# An antibody Fv against NAD kinase, edit by edit

We start with an antibody Fv modelled against a patch of strands and loops on NAD kinase (nadK) from Syntrophomonas wolfei subsp. wolfei. Structures and binding outcomes alike are predictions, untested by experiment.

Here is the target: MKIILVNNRFKENTEKKAQEIAGQLSALNVEVIIDNGLDEPYAGTVDFIMVLGGDGTMLRAARRYGQRAIPVLGVNMGTVGFLSNIEINELAEYLPLILREEYSLEARMMLEVAVFQQQSLLTRVFCLNELLLRSNSPRMLSFALEISGQKLEPYRGDGLIVSTTTGSTAYSLSAGGPIADPQLDAFIVTPVASHIINKRPLVVSPEREISLHLLEEREAIIGIDGQIKMDFGAENRVLIKRAPHPLLMVNLKAKPFFTSIDRSLQRQ

And here is the starting design: VH: QVQLVESGGGVVQPGRSLRLSCTASGFNFSFINVHWVRQAPGKGLEWVAAITYEGSNTYYAESVKGRFTISRDNSKNILFLQMDSLRLEDTAVYYCAKDRIYYNHTFYGMDVWGQGTLVTFSS VL: DIQMTQSPSSVSASVGDRVTITCRASQGIQNWLNWYQQKPGKAPKLLIYAAKYRQSGVPSRFSGSGSGSDFTLTISSLQPEDFATYYCQQDNNTPLTFGGGTKVEHK

This is the structural model for those sequences.
């Protein structure tokens, strides 16, 4: 059995703990690959991914490995978020179940985001929470939103978020979007910090294709999961679709979404 | 050097068929929506048809629906208009035009046009 | 189909004049209106897209305004090269439709 152990090397407790867990797994004849964010994603075949940390570390793991249909377990190391399943002090209890593959999987929709400059593809990324388009200057943006060939009235304001239901509790919520059940597949399209509230958030079928472009030259940025940033201008386009594969989240311990909403939001 | 060049116009008899071609160069034809627009002598512009960059969706003016077929060959950078059951009111200069926005499924303005090809009728 | 009505059908003007052309849609088209210039024997040239944004290379004397159903193209100081026919065109819905045109001619 080969696993990837994902941590954040800038959190001192996670690096020490990752080495301890790797030692424990090696003693059980499990091959361990550590991904602390410094190197390229491991390209070889693995059976399982264990994420040590909070929602931010899970977002990086999802972007790196989420399209490979590998089970991903979130292990909380302090602050309870939305994406961890068990606590670090429970790992020894659950480890036999992990090794015997005695767990269930919950599918979480991901976004496929393609960014172009004129006719050339610049990058394609997969993300778990959201794409953000935002002004990078004091001036408002004017931009076009197209949903499956249907043109909406041009947007004017600070930006727009296109999120998954999983991302509904992240930046989309702060911008006025609804909390959505993560078992639903949908896009949530939320205007960002508009000075004039003339557009409401939209909930959109996951079968739609969404595109964005600026109607005039402005300094803007694209943000992905709040962790990747790239410049965006009038020569750029974004195409957003449902990713081919959902993130497969491991469920070892029941974690009711609705009864935990307030606790999880307060801990962010 | 973005160019569109129409060909295939000429003199035909009513009720016959004609196929127009538009050859594209200097841009990535496979990623842009394209249009046919016509103009009768001394008259205004009339949009005729459009096709999306993947070729998956086609759109027609009511005046030509069922008679004209738009298609594209992305490997050869050619746009086509097959015109069947031609009528005298189809007399026009036919332009091809590219849309201004890449990778979209609708239309945002026609920024580059060919010089047109004339379709007329013999008596 | 969305009908586009331009007025006037022609205007006689002199170099330096301010010229205003209007376009009305039969139903709301948001801001999705384009303006084109066409000279005799030539293909049309895109001037303005999405009601008010100038295409690259278009002089600043051309401006567009309006939203919903009523739109205006303004040439602030007519130049000799601006004598031409001007068309509005909506791309809010298919089929795409043009206005009837406005000919700007030398007085």

Numbering is sequential along each chain. Binder residues carry VH or VL; all others belong to the target.

CDR-H3 supplies much of the interface, reaching Phe116, Gln119, Glu146, Lys151 and His213, while CDR-H1 also meets Gln119. VL Trp32 and VL Asp91 converge on Lys151, and VL Tyr49 and VL Tyr53 rest against Leu215. We compare each variant with its parent, the best design so far.

## 1. VH F31N

In CDR-H1, VH Phe31 only grazes Gln119. With asparagine there, predicted binding holds steady, and we keep the parent.

The new side chain is just as loosely engaged, and nearby gains and losses appear to cancel. The ring probably contributes little.

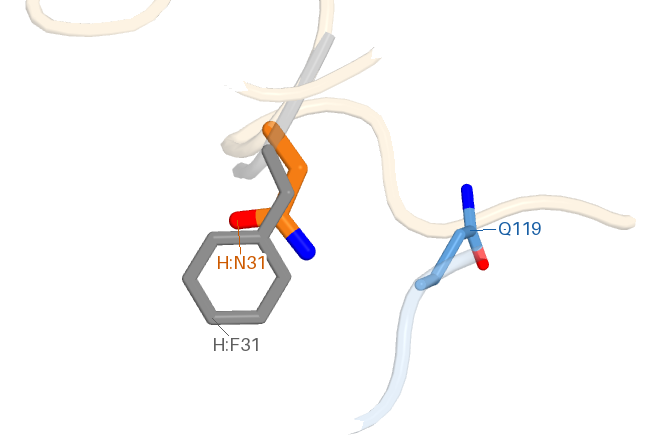
VH F31N beside target Gln119, with the old side chain gray, the new one orange and the target blue. Dashes in these pictures mark polar contacts in a single prediction; the text goes by what most predictions agree on, which may be fewer bonds.

## 2. VH Y108S + VL Q30H

VH Tyr108 hydrogen-bonds to Glu146 and lies against Lys151 and His213, while VL Gln30 touches Glu153 and bonds to its backbone. Our calculations indicate that this pair of edits strongly disfavors complex formation, so the parent stays.

No reliable binding arrangement emerges, leaving no new contacts to interpret. Removing the well-connected tyrosine is a plausible cause, but we cannot separate the edits.

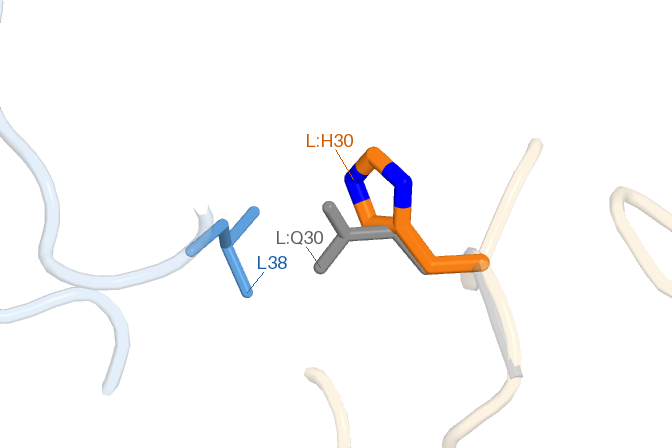
VL Q30H with target Leu38, the parent superimposed on the variant's pose.

## 3. VH F31T+H105K

VH Phe31, remember, only brushes Gln119. VH His105 hydrogen-bonds to Glu209 and, through its backbone, to Glu146. These edits yield a binder predicted to grip more firmly, and it becomes the parent.

VH Thr31 now nestles against Gln119 and hydrogen-bonds to it, though VH Tyr102 loses its own bond there. VH Lys105 keeps the backbone bond, touches Gly149 and forms a salt bridge with Glu209. A hydroxyl suits an amide and a positive charge suits a carboxylate, so either edit, or both, could be responsible.

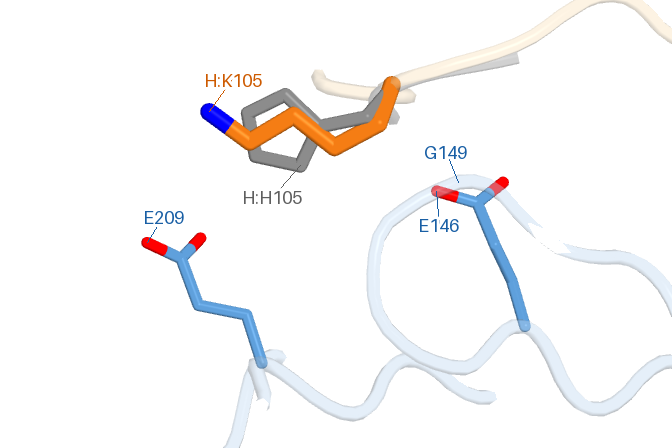
VH H105K with target Glu146, Gly149 and Glu209.

## 4. VL Q30S

In this parent, VL Gln30 of CDR-L1 leans on Glu153 and bonds to the backbones of Lys151 and Glu153. With serine, computed binding is about the same, and the parent stands.

Serine still touches Glu153 but makes neither bond. Those bonds seem dispensable, although contacts also shift in CDR-H3.

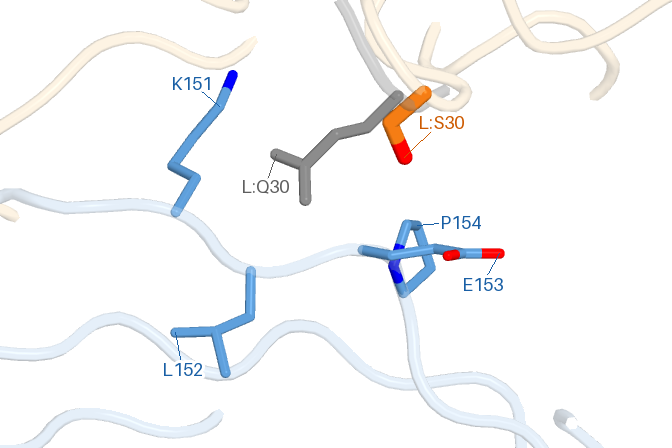
VL Q30S beside the target loop from Lys151 to Pro154.

## 5. VH Y102T

In CDR-H3, VH Tyr102 lies across Gln118 and Gln119, its backbone bonded to Arg237. The calculations find threonine neutral toward complex formation, so tyrosine stays.

Threonine retains the Gln118 contact and the backbone bond, adding hydrogen bonds to Arg237 and the Gln118 backbone. These may offset the lost Gln119 packing and the loss of the VH Lys105 salt bridge.

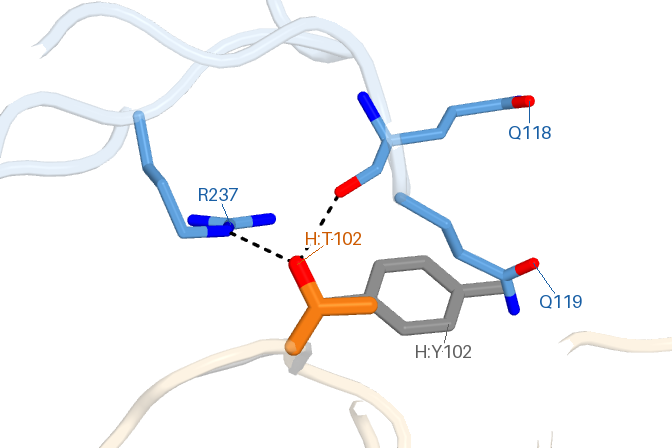
VH Y102T with target Gln118, Gln119 and Arg237.

## 6. VH T106S

Further along CDR-H3, VH Thr106 presses against Glu146, Gly149 and Lys151. Removing its methyl group gives a firmer predicted grip, and we carry the edit forward.

Serine still touches Gly149 and Lys151, and its backbone now bonds to Glu146. VH Asn104 also gains a bond to Ser211. Perhaps the smaller side chain lets the loop settle into better hydrogen-bonding geometry.

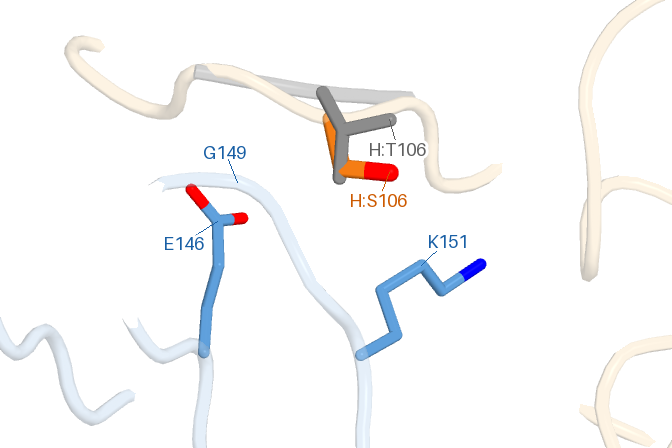
VH T106S with target Glu146, Gly149 and Lys151.

## 7. VH N104G

VH Asn104 sits against Glu146 and hydrogen-bonds to both it and Ser211. With glycine, modelled binding is essentially unchanged, and we keep the parent.

Glycine only skims Glu146 and Arg237, and the VH Lys105 salt bridge disappears. The contacts don't explain why this costs nothing; shedding bulk may compensate.

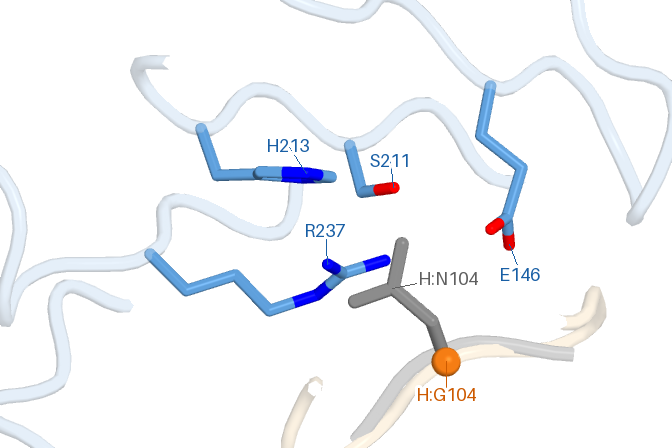
VH N104G with target Glu146, Ser211, His213 and Arg237.

## 8. VL Y49W

VL Tyr49, a framework residue, hydrogen-bonds to the backbone of Leu215. By our calculations, tryptophan makes complex formation far less favorable, so we leave it behind.

The Fv can no longer be placed with confidence. Tryptophan lacks the hydroxyl and has a broader ring, so a lost bond or crowding are reasonable guesses.

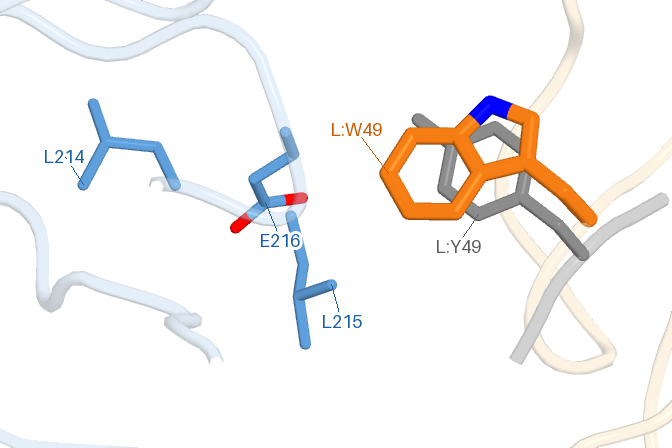
VL Y49W with target Leu214, Leu215 and Glu216.

## 9. VH I101K

VH Ile101, in CDR-H3, rests on the strand residues His213 and Arg237. Lysine yields a binder expected to grip less firmly, and the parent remains.

Lysine keeps His213 but loses Arg237, which now contacts VH Tyr103. Placing a positive charge beside arginine is probably a poor exchange for compact nonpolar packing.

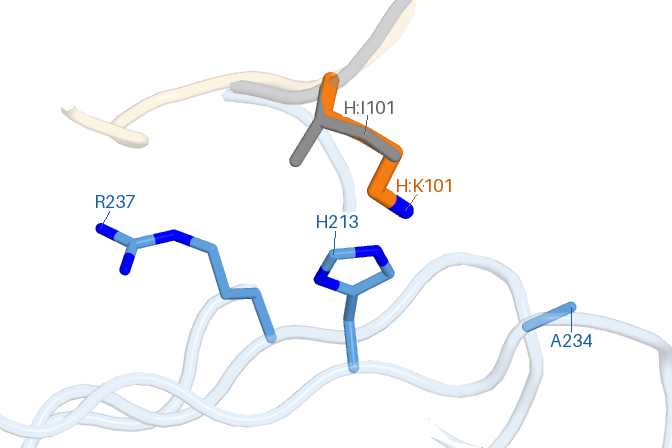
VH I101K with target His213, Ala234 and Arg237.

## 10. VH N104S

Back to VH Asn104, with its bonds to Glu146 and Ser211. With serine, predicted binding improves, giving us a new parent.

Serine keeps just the Glu146 bond, while the backbone of VH Tyr103 gains one to Arg237. Recall that glycine only breaks even. Serine may offer similar relief from bulk while still giving the carboxylate a partner.

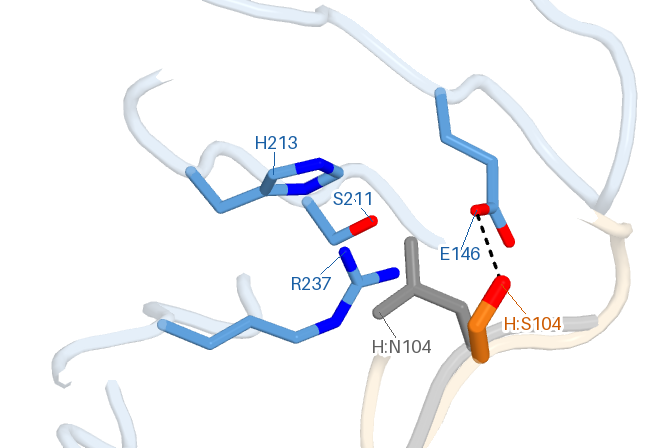
VH N104S with target Glu146, Ser211, His213 and Arg237.

## 11. VH I101Y

VH Ile101 still sits against His213 and Arg237. Our calculations indicate that tyrosine strongly disfavors complex formation, so isoleucine stays.

Tyrosine keeps both contacts and adds a bond to the Asn236 backbone. Its neighbors rearrange: VH Tyr102 gains contacts but loses its backbone bond to Arg237, and VH Asn28 and VH Tyr103 each lose an interaction with Gln119. The larger ring may push the loop out of position, outweighing the added bonds.

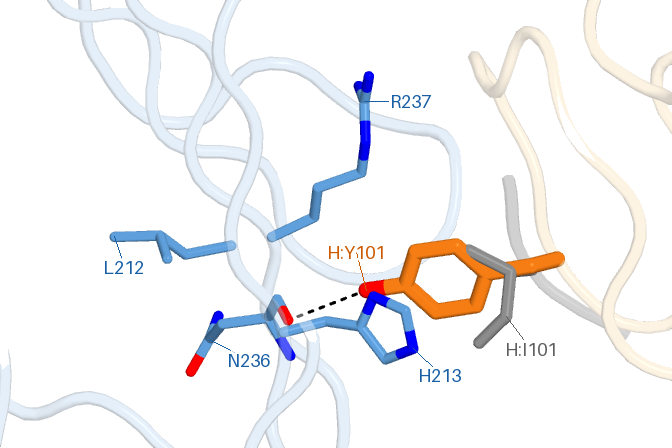
VH I101Y with target Leu212, His213, Asn236 and Arg237.

## 12. VH Y108H

VH Tyr108, in CDR-H3, bonds to Glu146 and leans on Lys151 and His213. Histidine loosens the predicted grip, and we retain the parent.

It preserves those interactions and even nestles against Glu146, so its own contacts don't explain the decline. The cost may be indirect: VH Lys105 loses its bond to Glu146, and VH Asn28 and VH Thr31 lose theirs to Gln119.

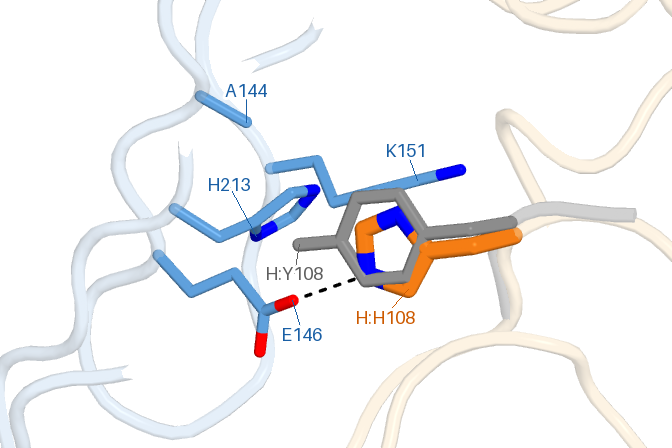
VH Y108H with target Ala144, Glu146, Lys151 and His213.

## 13. VH I32Y

VH Ile32, in CDR-H1, makes no lasting contact with the target. With tyrosine, computed binding holds level, and the parent stands.

Tyrosine reaches Gln119 and hydrogen-bonds to it, while VH Tyr102 gains interactions with Phe116 and Gln118. But VH Asn28 and VH Thr31 give up their bonds to Gln119, suggesting an even trade.

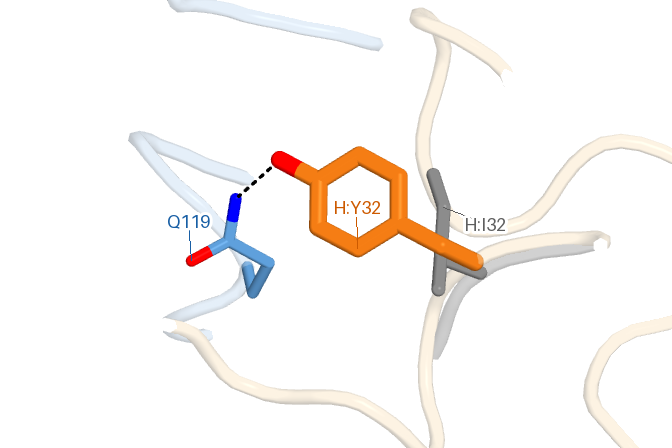
VH I32Y beside target Gln119.

## 14. VH I32W

Now tryptophan replaces that same unengaged VH Ile32. The edit is calculated to be neutral toward complex formation, and we keep the parent.

Tryptophan lies against Gln119 without a hydrogen bond, and its neighbors shift as they do with tyrosine. A large ring here seems merely to change which residue holds Gln119.

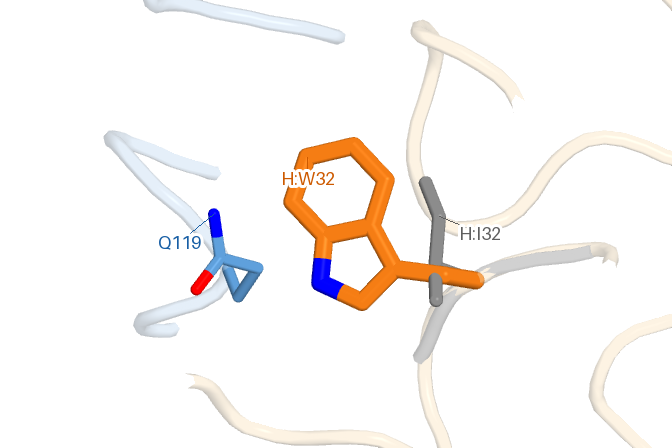
VH I32W beside target Gln119.

## What this target wants

The best design is variant 10, carrying VH F31T+N104S+H105K+T106S. Its predicted binding is far better than the starting design's, and its interface is confidently modelled.

Here is its sequence: VH: QVQLVESGGGVVQPGRSLRLSCTASGFNFSTINVHWVRQAPGKGLEWVAAITYEGSNTYYAESVKGRFTISRDNSKNILFLQMDSLRLEDTAVYYCAKDRIYYSKSFYGMDVWGQGTLVTFSS VL: DIQMTQSPSSVSASVGDRVTITCRASQGIQNWLNWYQQKPGKAPKLLIYAAKYRQSGVPSRFSGSGSGSDFTLTISSLQPEDFATYYCQQDNNTPLTFGGGTKVEHK

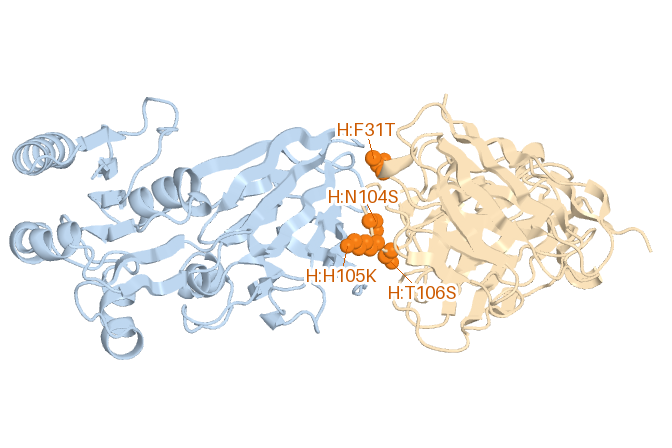
The final complex, with the target pale blue, the binder pale orange and side chains that differ from the start as orange spheres.

The predictions favor a CDR-H3 with small hydroxyl side chains near Glu146, specifically serines at VH 104 and VH 106. They favor VH Thr31 and VH Lys105 as a pair, facing Gln119 and Glu209, though some variants lose that salt bridge at no net cost.

They also favor keeping compact, nonpolar VH Ile101 against His213 and Arg237, VH Tyr108 across Glu146, Lys151 and His213, and VL Tyr49 at the Leu215 backbone. VH Tyr103, VL Trp32, VL Tyr53 and VL Asp91 contribute contacts too, but no variant tests them. VH 32, VH 102 and VL 30 each accept an alternative without predicted gain.

What the predictions discourage is positive charge or a large ring at VH 101, a smaller replacement for VH Tyr108, and tryptophan at VL 49.